The target is a PilZ domain-containing protein from Eubacteriales.

Target sequence: MTKKQIYLLLDSKSAPLARGVLETAPDGPILQIRVLDGKEDEVAQHEVIQLVGMESGGLAVQCQLLRQRGERISLNQVASLGSEFRRNLRVPVKFKSFIYPLSGIWKGRGEVQSVDISCGGIAFYGQYGLENGETLEIVIPITANPLVLRCEILRQQTLRNNRAFYAAKFVDMCNDEETLLREAVFRVQLEDRPRRSGAGNGDMEEER

Starting antibody Fv, numbered sequentially along each chain: VH: EVQLQQSGAELVKPGASVKLSCTASGFTLTNYVMHWVKQRPEQGLEWIGRINPKSGRTKYDPKFQGKATITADTSSNSAYLQLSSLTSEDTAVYYCSRNSGGVPVDYWGQGTLVTVSA VL: DIQMTQSPSSLSASLGGKVTITCKASQDIQKLLAWYQHKPGKGPRLLIHYANTLQPGIPSRFSGSGSGRDYSFSISNLEPEDIATYYCLQSFDGLTFGGGTKLEIK

Co-folded model of the target and the binder:
């Protein structure tokens, strides 16, 4: 029997909808997905579904929704999303951590709070004072053992109260770090904790 | 703050029915799937079933099909568990819980004791 | 139906020690496995989800590991507040709790 693998289901704008289990062979035009966590009715509201395997060898395809039967949906594969799609897929995630600037005038560690993360980069809030192009190390605590990754500031936006928003790319990762980060990023993708953006329970948080 | 407030203890006779409630505060019920779980005295936890309050769709463990009925009322932000044809095997604490995607049951109510006594 | 076999059913251990609890699933559940602490008079408390991910606010002396069918959970540096019953839960297809492990401190 083939391995039943978990897939991430995204809407046409790559926003997370649910996780599912692929129940058919991946190479046919029609796929059957069993949607997890009771989310099948939410998924079925979308005409376009992006289907992304959590393992590196899985599919990354855009699909058209055909039908729903209970917790199962049928999808027609329309197009590949490309080999870089997994790397660039951003996941909203909230953790507190630390940075260690390397190249600028800022000395010592700084406290930060994440906004989102991908396999290729991270966005976070922190103290004002980092410039575009500046390098730093950041602690990533969402892996099974925390990683310390080097990153480069791509852009920043000054905020109130001596704070700033930063977007950064990871640089110089080894293969093991990339694998651990990929697994952690895809694992947290669909945690249904209250999210800060949008309506609903945006301010409710479970913090350490 | 997320809270699930369950209704009070019930003492009922065999053959009767009972309806337990679970009221959510700090979140909107229709944004989450809700579960019910049974624990008999000095025994483990058993899943009864779940409801998607937005669609009304339910799923039950086969052992509880016909015994349990799970419903939701979006206007009161509440989920319900109805147990029918009560026997001594139904004496238990019943918990409601919230399903956050990726985290199957992250918040639990305080539990409701149901005692079935002749 | 997915069956979960949790062992041992009870444990006795010393303060400051370490314990390990295991759960075996009847099929591959793709790390959709969580661990709960349950004390009398309260609802269960989620400790770990996705086999090894610690919930916010849970001390790092709690840990989980495993994949496929075989999962384990450990508590190090045992404290008196760790006296409880612990359960695993699979969420791959429906929900199935393990039979529970009652932890006592001697």
């Amino acid at each position: 029997m083939t391995k039943k693998q978990i897939y991430l289901l995204l809407d046409s704008k790559s926003a997370p909808l649910a996780r599912g289990v692929l129940e058919t062979a991946p190479d046919g035009p029609i796929l059957q997905i069993r949607v997890l966590d009771g989310k099948e009715d939410e998924v079925a509201q979308h005409e376009v579904i992006q289907l992304v395997g959590m393992e590196s060898g899985g599919l990354a395809v855009q699909c058209q929704l055909l039908r729903q039967r209970g917790e199962r949906i049928s999808l027609n594969q329309v197009a590949s999303l490309g080999s870089e799609f997994r790397r660039n897929l951003r996941v909203p995630v909230k953790f507190k951590s630390f940075i260690y600037p390397l190249s600028g005038i800022w000395k010592g560690r700084g406290e930060v709070q994440s906004v989102d993360i991908s396999c290729g980069g991270i966005a976070f809030y922190g103290q004002y004072g980092l410039e575009n192009g500046e390098t730093l190390e950041i602690v990533i605590p969402i892996t099974a053992n925390p990683l310390v990754l080097r990153c480069e500031i791509l852009r920043q936006q000054t905020l109130r109260n001596n704070r700033a928003f930063y977007a950064a790319k990871f640089v110089d990762m080894c293969n093991d770090e990339e694998t651990l980060l990929r697994e952690a990023v895809f694992r947290v993708q669909l945690e249904d904790r209250p999210r800060r953006s949008g309506a609903g329970n945006g301010d409710m948080e479970e913090e350490r | 703050e997320v809270q699930l407030q369950q209704s009070g203890a019930e003492l009922v006779k065999p053959g009767a029915s009972v309806k337990l409630s679970c009221t959510a505060s700090g979140f909107t019920l229709t944004n989450y799937v809700m579960h019910w779980v049974k624990q008999r005295p000095e025994q483990g936890l058993e899943w009864i079933g779940r409801i998607n309050p937005k669609s009304g769709r339910t799923k039950y463990d086969p052992k509880f099909q016909g015994k349990a009925t799970i419903t939701a009322d979006t206007s009161s932000n509440s989920a319900y568990l109805q147990l029918s044809s009560l026997t001594s095997e139904d004496t238990a604490v019943y918990y409601c819980s919230r399903n956050s995607g990726g985290v199957p049951v992250d918040y639990w109510g305080q539990g409701t004791l149901v005692t079935v006594s002749a | 139906d997915i069956q979960m076999t949790q062992s041992p059913s009870s444990l006795s251990a010393s303060l400051g020690g370490k314990v390990t609890i295991t759960c075996k699933a009847s099929q591959d559940i793709q790390k959709l496995l969580a661990w709960y602490q349950h004390k009398p008079g309260k609802g269960p408390r989620l400790l770990i989800h996705y086999a090894n991910t610690l919930q916010p606010g849970i001390p790092s002396r709690f840990s989980g590991s495993g994949s496929g069918r075989d999962y384990s959970f450990s508590i190090s540096n045992l404290e008196p507040e760790d006296i409880a019953t612990y359960y695993c839960l699979q969420s791959f297809d429906g929900l199935t709790f393990g039979g529970g492990t009652k932890l006592e401190i001697k």

Every structure and effect described here comes from a computer model's assessment of the interface, not from measurement.

## Heavy-chain Asn31Asp

This CDR-H1 change is expected to help, and the candidate becomes the working design. The asparagine only grazes the target's Lys39, Asp192 and Gly200, while the aspartate grazes Lys39 alone. A negative charge may suit that lysine, but no salt bridge appears, and heavy-chain Asn99 loses a hydrogen bond to the target's Asp37 backbone. The contacts leave the gain largely unexplained.

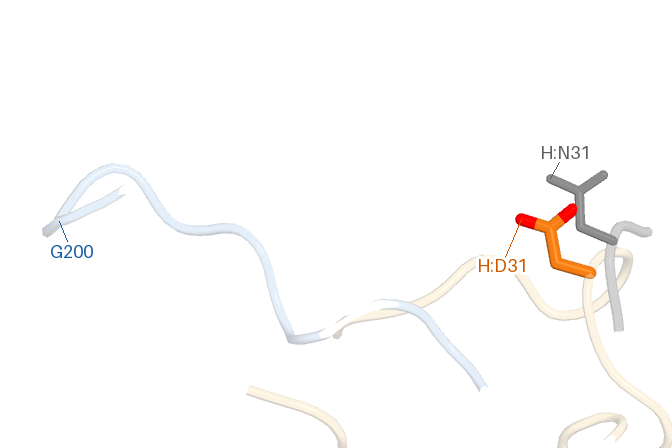
Heavy-chain Asn31Asp near target Gly200, with the old side chain in gray, the new one in orange and the target in blue. These views use one predicted model apiece and draw its polar contacts as dashes; only those that persist from model to model count as bonds in the text.

## Heavy-chain Lys59Arg

Arginine at this CDR-H2 position is expected to hurt badly. The lysine forms a salt bridge with the target's Glu71, whereas the candidate cannot be placed reliably on the target. Since the charge is unchanged, arginine's longer reach and broader tip may be the problem.

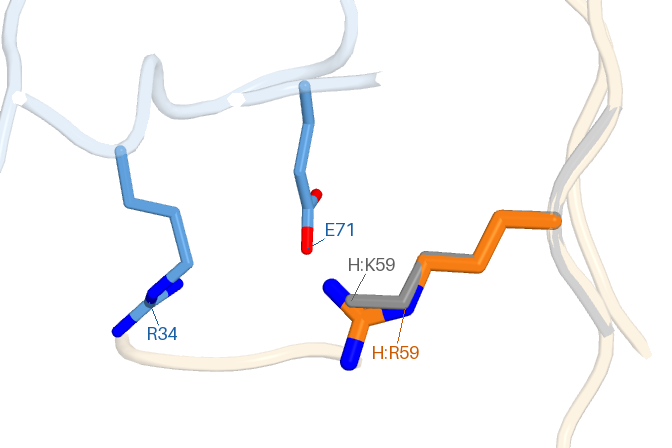
Heavy-chain Lys59Arg laid onto the earlier pose, with target Arg34 and Glu71.

## Heavy-chain Ser55Ala/Gly101Lys

Together, these changes are expected to hurt. In CDR-H2, alanine still rests against the target's Asp41 but lacks the hydroxyl that hydrogen-bonded to it. In CDR-H3, the glycine brushes the target's Asp37 and Leu190, and the lysine makes only faint contacts, with no salt bridge to nearby Glu191 or Asp192. Either the lost bond or the unpaired charge could be responsible.

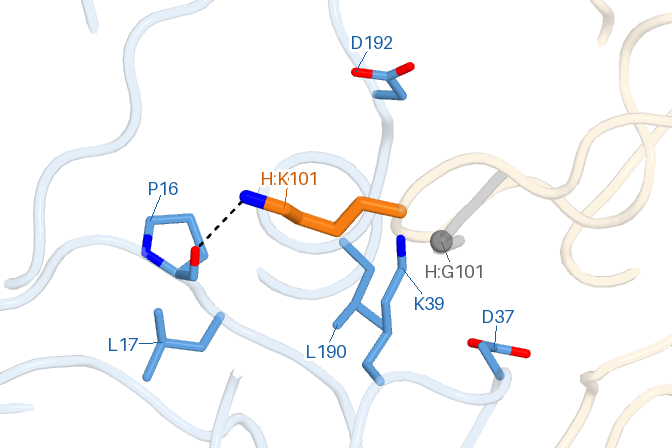
Heavy-chain Gly101Lys with target Pro16, Leu17, Asp37, Lys39, Leu190 and Asp192.

## Heavy-chain Arg50His/Val103Ile

This pair is also expected to hurt. In CDR-H2, the arginine lies against the target's Gly38 and pairs with Glu71, while the shorter, mostly neutral histidine holds no lasting contact. In CDR-H3, valine's packing on target Glu191 gives way to a glancing touch on Asn145. The antibody binds in a different modelled pose, plausibly because the salt bridge is gone, though the isoleucine may contribute.

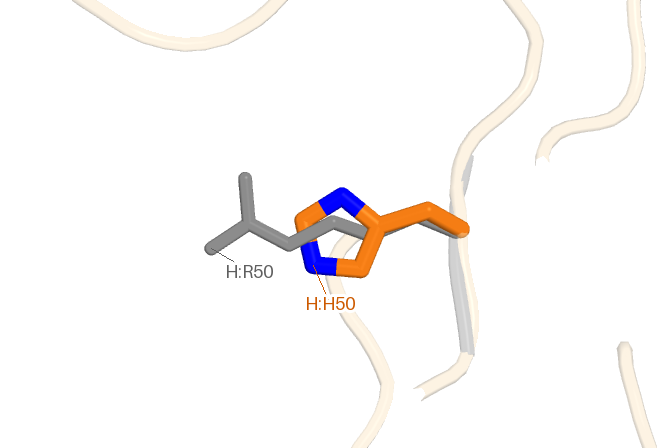
Heavy-chain Arg50His with the old binder laid onto the new pose, where no target residue is close enough to draw.

## Heavy-chain Arg57Lys

A large loss is expected from this CDR-H2 change. The arginine packs against the target's Glu40 and Asp41 and forms salt bridges with both. With lysine, no dependable pose emerges. Arginine's broad guanidinium group can engage two carboxylates at once, which lysine's single amine probably does less well.

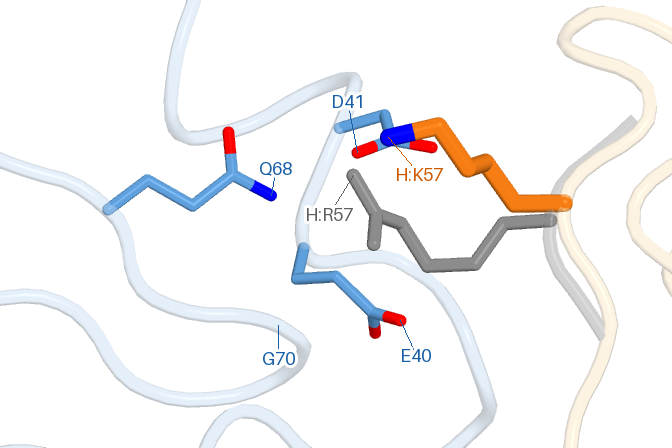
Heavy-chain Arg57Lys laid onto the earlier pose, with target Glu40, Asp41, Gln68 and Gly70.

## Heavy-chain Lys59Val

Valine here is expected to hurt severely. Short and uncharged, it cannot replace the salt bridge to the target's Glu71, and the antibody's placement becomes uncertain. Taken with the arginine result, this suggests that the position needs lysine's shape as well as its charge.

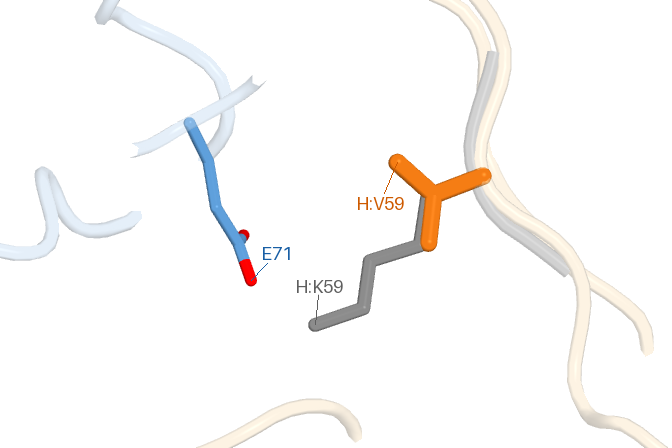
Heavy-chain Lys59Val laid onto the earlier pose, with target Glu71.

## Heavy-chain Arg98Asn/Asn99Lys

Shifting the positive charge one place along CDR-H3 is expected to do considerable harm. The original arginine pairs with the target's Asp192, and the neighboring asparagine skims Asp37. Neither replacement keeps a stable contact, and the pose changes. The lost salt bridge is a likely cause, but the two changes are not tested separately.

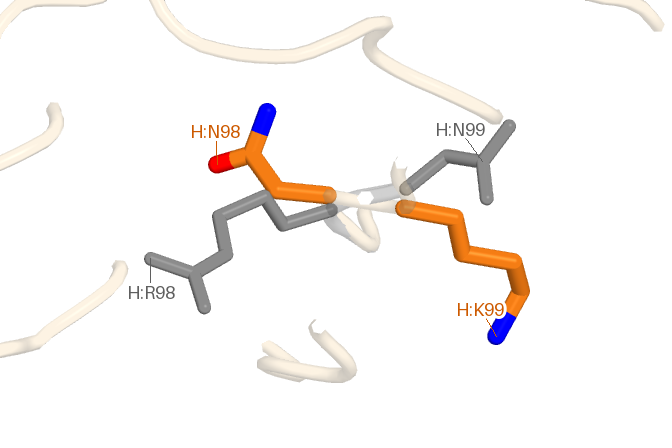
Heavy-chain Arg98Asn/Asn99Lys with the old binder laid onto the new pose, where no target residue is close enough to draw.

## Heavy-chain Asp106His

This CDR-H3 change is expected to hurt. The aspartate sits near the target's Asp192, an apparent repulsion, yet histidine finds no persistent contact and the pose shifts. The interface contacts do not explain the loss. The aspartate may support the loop's shape, as it often does at the base of CDR-H3.

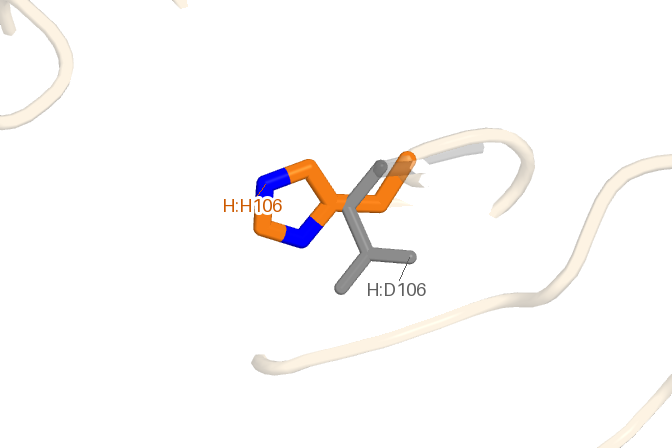
Heavy-chain Asp106His with the old binder laid onto the new pose, where no target residue is close enough to draw.

## Heavy-chain Gly101Leu/light-chain Gln30Leu

The two leucines are expected to help, and both join heavy-chain Asp31 in the working design. Where glycine hardly meets the target, heavy-chain Leu101 packs against its Pro16, Leu17, Ala18 and Leu190, a nonpolar patch well suited to leucine. In CDR-L1, light-chain Leu30 keeps glutamine's contacts with target Lys4 and Ile6 and adds Gln5.

Elsewhere, heavy-chain Asp31 gains a backbone hydrogen bond to target Lys39, and light-chain Leu32 settles against target Ile6. Some contacts go, including light-chain His49's hydrogen bond to target Glu191. Added hydrophobic packing probably outweighs those losses, although neither leucine can be credited alone.

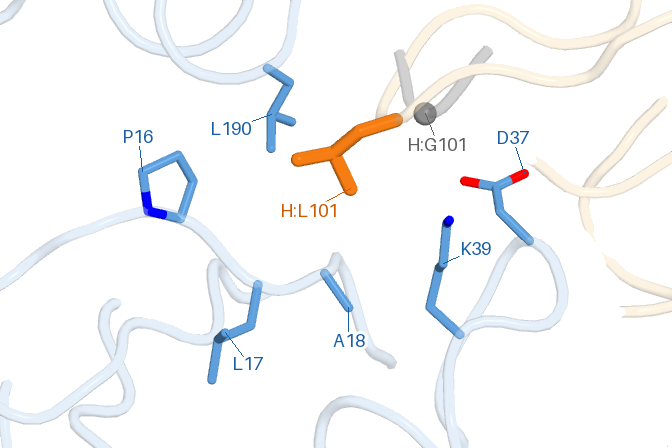
Heavy-chain Gly101Leu with target Pro16, Leu17, Ala18, Asp37, Lys39 and Leu190.

## Heavy-chain Thr28Ile/Ser100Thr

Little difference is expected, so the working design stands. Position 28 in CDR-H1 has no regular contact with either side chain. In CDR-H3, the serine just reaches the target's Asp192, and threonine adds only a light touch on Asp37. Its extra methyl group seems to bury little.

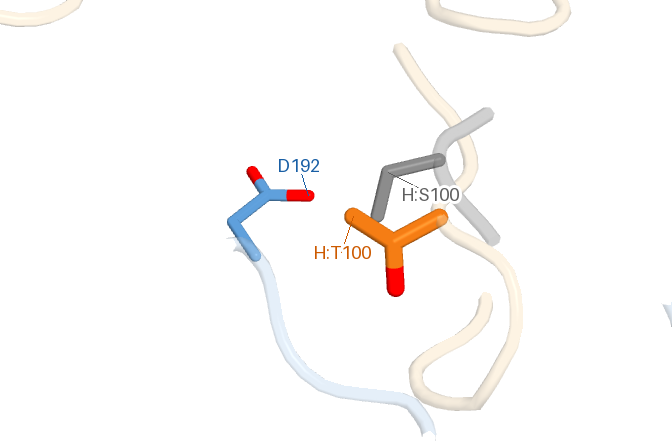
Heavy-chain Ser100Thr beside target Asp192.

## Heavy-chain Thr28Ile/light-chain Ser91Asp

This combination is expected to be about neutral and is not kept. The isoleucine again has no stable partner. In CDR-L3, aspartate forms a salt bridge with the target's Arg19, where serine had no consistent contact. The cost of stripping water from the two charges may offset their attraction.

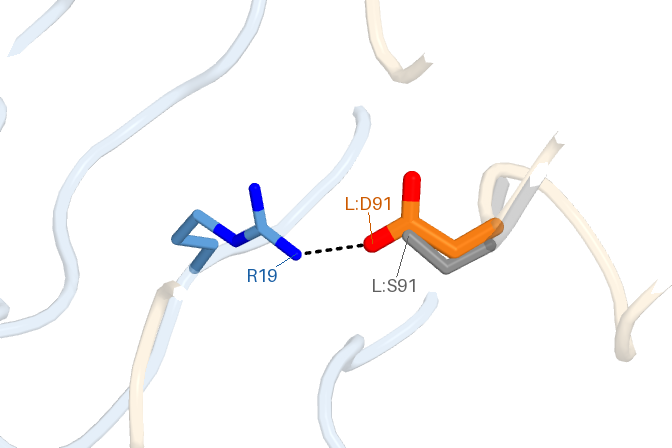
Light-chain Ser91Asp beside target Arg19.

## Heavy-chain Asn99Glu

Glutamate is expected neither to help nor to hurt, and is set aside. It turns a faint contact with the target's Asp37 into a close approach of like charges. Meanwhile, heavy-chain Leu101 trades packing on target Ala18 for Asp37, and heavy-chain Lys54 meets target Glu42. These adjustments may balance the repulsion.

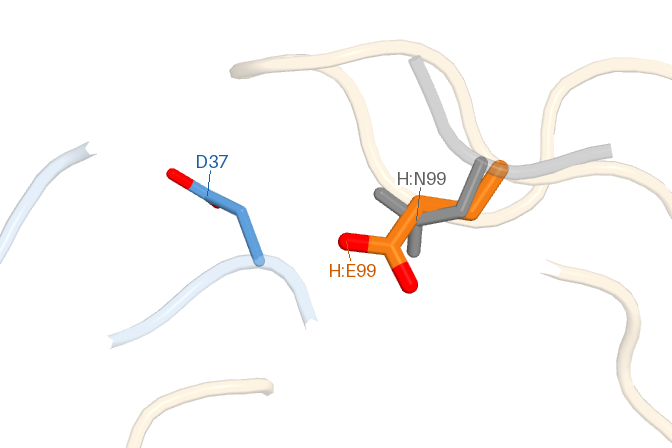
Heavy-chain Asn99Glu beside target Asp37.

## Heavy-chain Tyr32Phe/light-chain Leu30Ile

No appreciable effect is expected, and neither change carries forward. In CDR-H1, phenylalanine loses tyrosine's hydrogen bond to the target's Asp192 but keeps the packing. The light-chain isoleucine covers target Lys4, Gln5 and Ile6, just as leucine does. Preserving the packing seems to be enough at these positions.

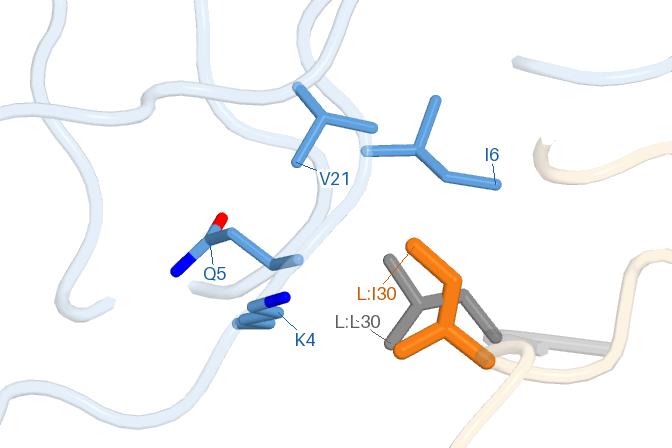
Light-chain Leu30Ile with target Lys4, Gln5, Ile6 and Val21.

## Heavy-chain Ser100Tyr/light-chain Asn52Arg

The expected result is a draw, leaving the working design in place. Tyrosine extends serine's marginal contact into packing on the target's Leu190, Glu191 and Asp192. In CDR-L2, arginine forms a salt bridge with target Glu183, which the asparagine only brushes. However, light-chain Lys31 gives up that same glutamate and pairs with target Glu55, so the new contacts are partly a reshuffle.

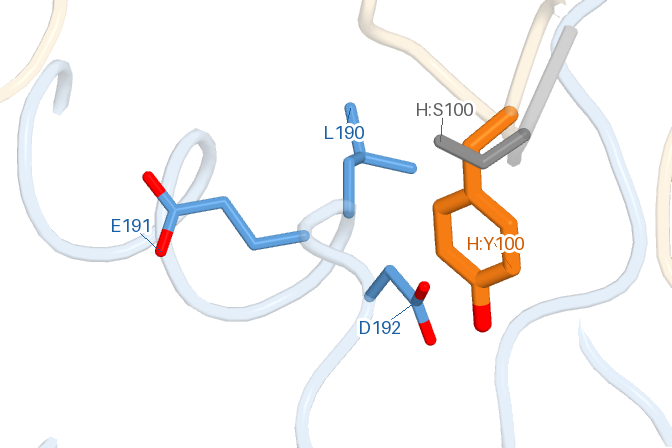
Heavy-chain Ser100Tyr with target Leu190, Glu191 and Asp192.

## Heavy-chain Thr28Ile

Alone, this change is expected to make essentially no difference, and it is not adopted. Neither side chain engages the target steadily, which fits both earlier candidates carrying it.

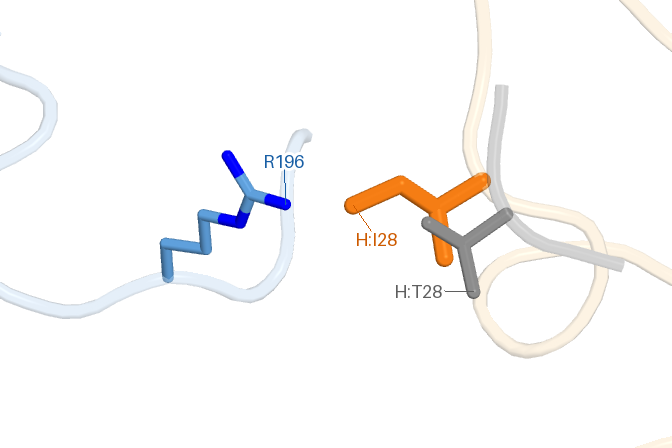
Heavy-chain Thr28Ile near target Arg196.

## Light-chain Asn52Ser/Phe92Leu

This candidate is expected to perform much like the working design and does not replace it. Serine keeps a faint contact with the target's Ala144 and drops the one with Glu183. In CDR-L3, leucine loses phenylalanine's packing on target Val21 but retains the backbone hydrogen bond to Arg34, which may matter more than the ring.

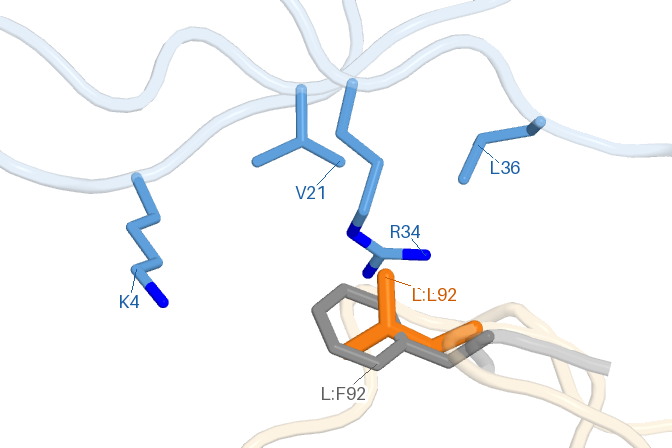
Light-chain Phe92Leu with target Lys4, Val21, Arg34 and Leu36.

## What the target wants

The best design carries heavy-chain Asn31Asp/Gly101Leu and light-chain Gln30Leu. It is predicted to be far better than the start, with moderate confidence in the modelled interface.

Final sequence: VH: EVQLQQSGAELVKPGASVKLSCTASGFTLTDYVMHWVKQRPEQGLEWIGRINPKSGRTKYDPKFQGKATITADTSSNSAYLQLSSLTSEDTAVYYCSRNSLGVPVDYWGQGTLVTVSA VL: DIQMTQSPSSLSASLGGKVTITCKASQDILKLLAWYQHKPGKGPRLLIHYANTLQPGIPSRFSGSGSGRDYSFSISNLEPEDIATYYCLQSFDGLTFGGGTKLEIK

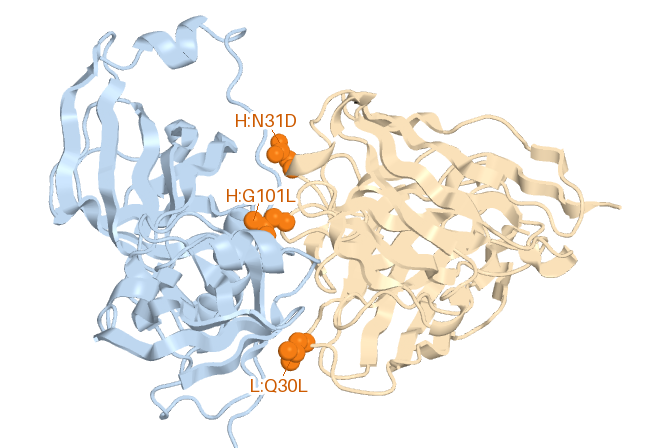
The final complex, with the target in pale blue, the binder in pale orange and the side chains that differ from the start as orange spheres.

The predictions favor specific positive side chains against the target's acidic residues. Heavy-chain Arg57 pairs with target Glu40 and Asp41, and heavy-chain Lys59 with target Glu71; neither tolerates an exchange between lysine and arginine. Heavy-chain Arg50 on target Glu71, Arg98 on target Asp192 and Ser55 on target Asp41 also look worth keeping, though each is altered only in a double change.

Around these polar contacts, the predictions favor aspartate at heavy-chain 31, leucine at heavy-chain 101 against the target's Pro16 to Ala18 and Leu190, and leucine or isoleucine at light-chain 30 against the target's Lys4 to Ile6. Light-chain Asp93 and Lys31 supply further salt bridges, to target Arg34 and Glu183 respectively, but are never varied.

The predictions argue against disturbing the CDR-H2 charges or replacing heavy-chain Asp106 merely because it sits near a like charge. They show no clear reward for extra bulk at heavy-chain 28 or 100, or for new salt bridges from light-chain 52 or 91.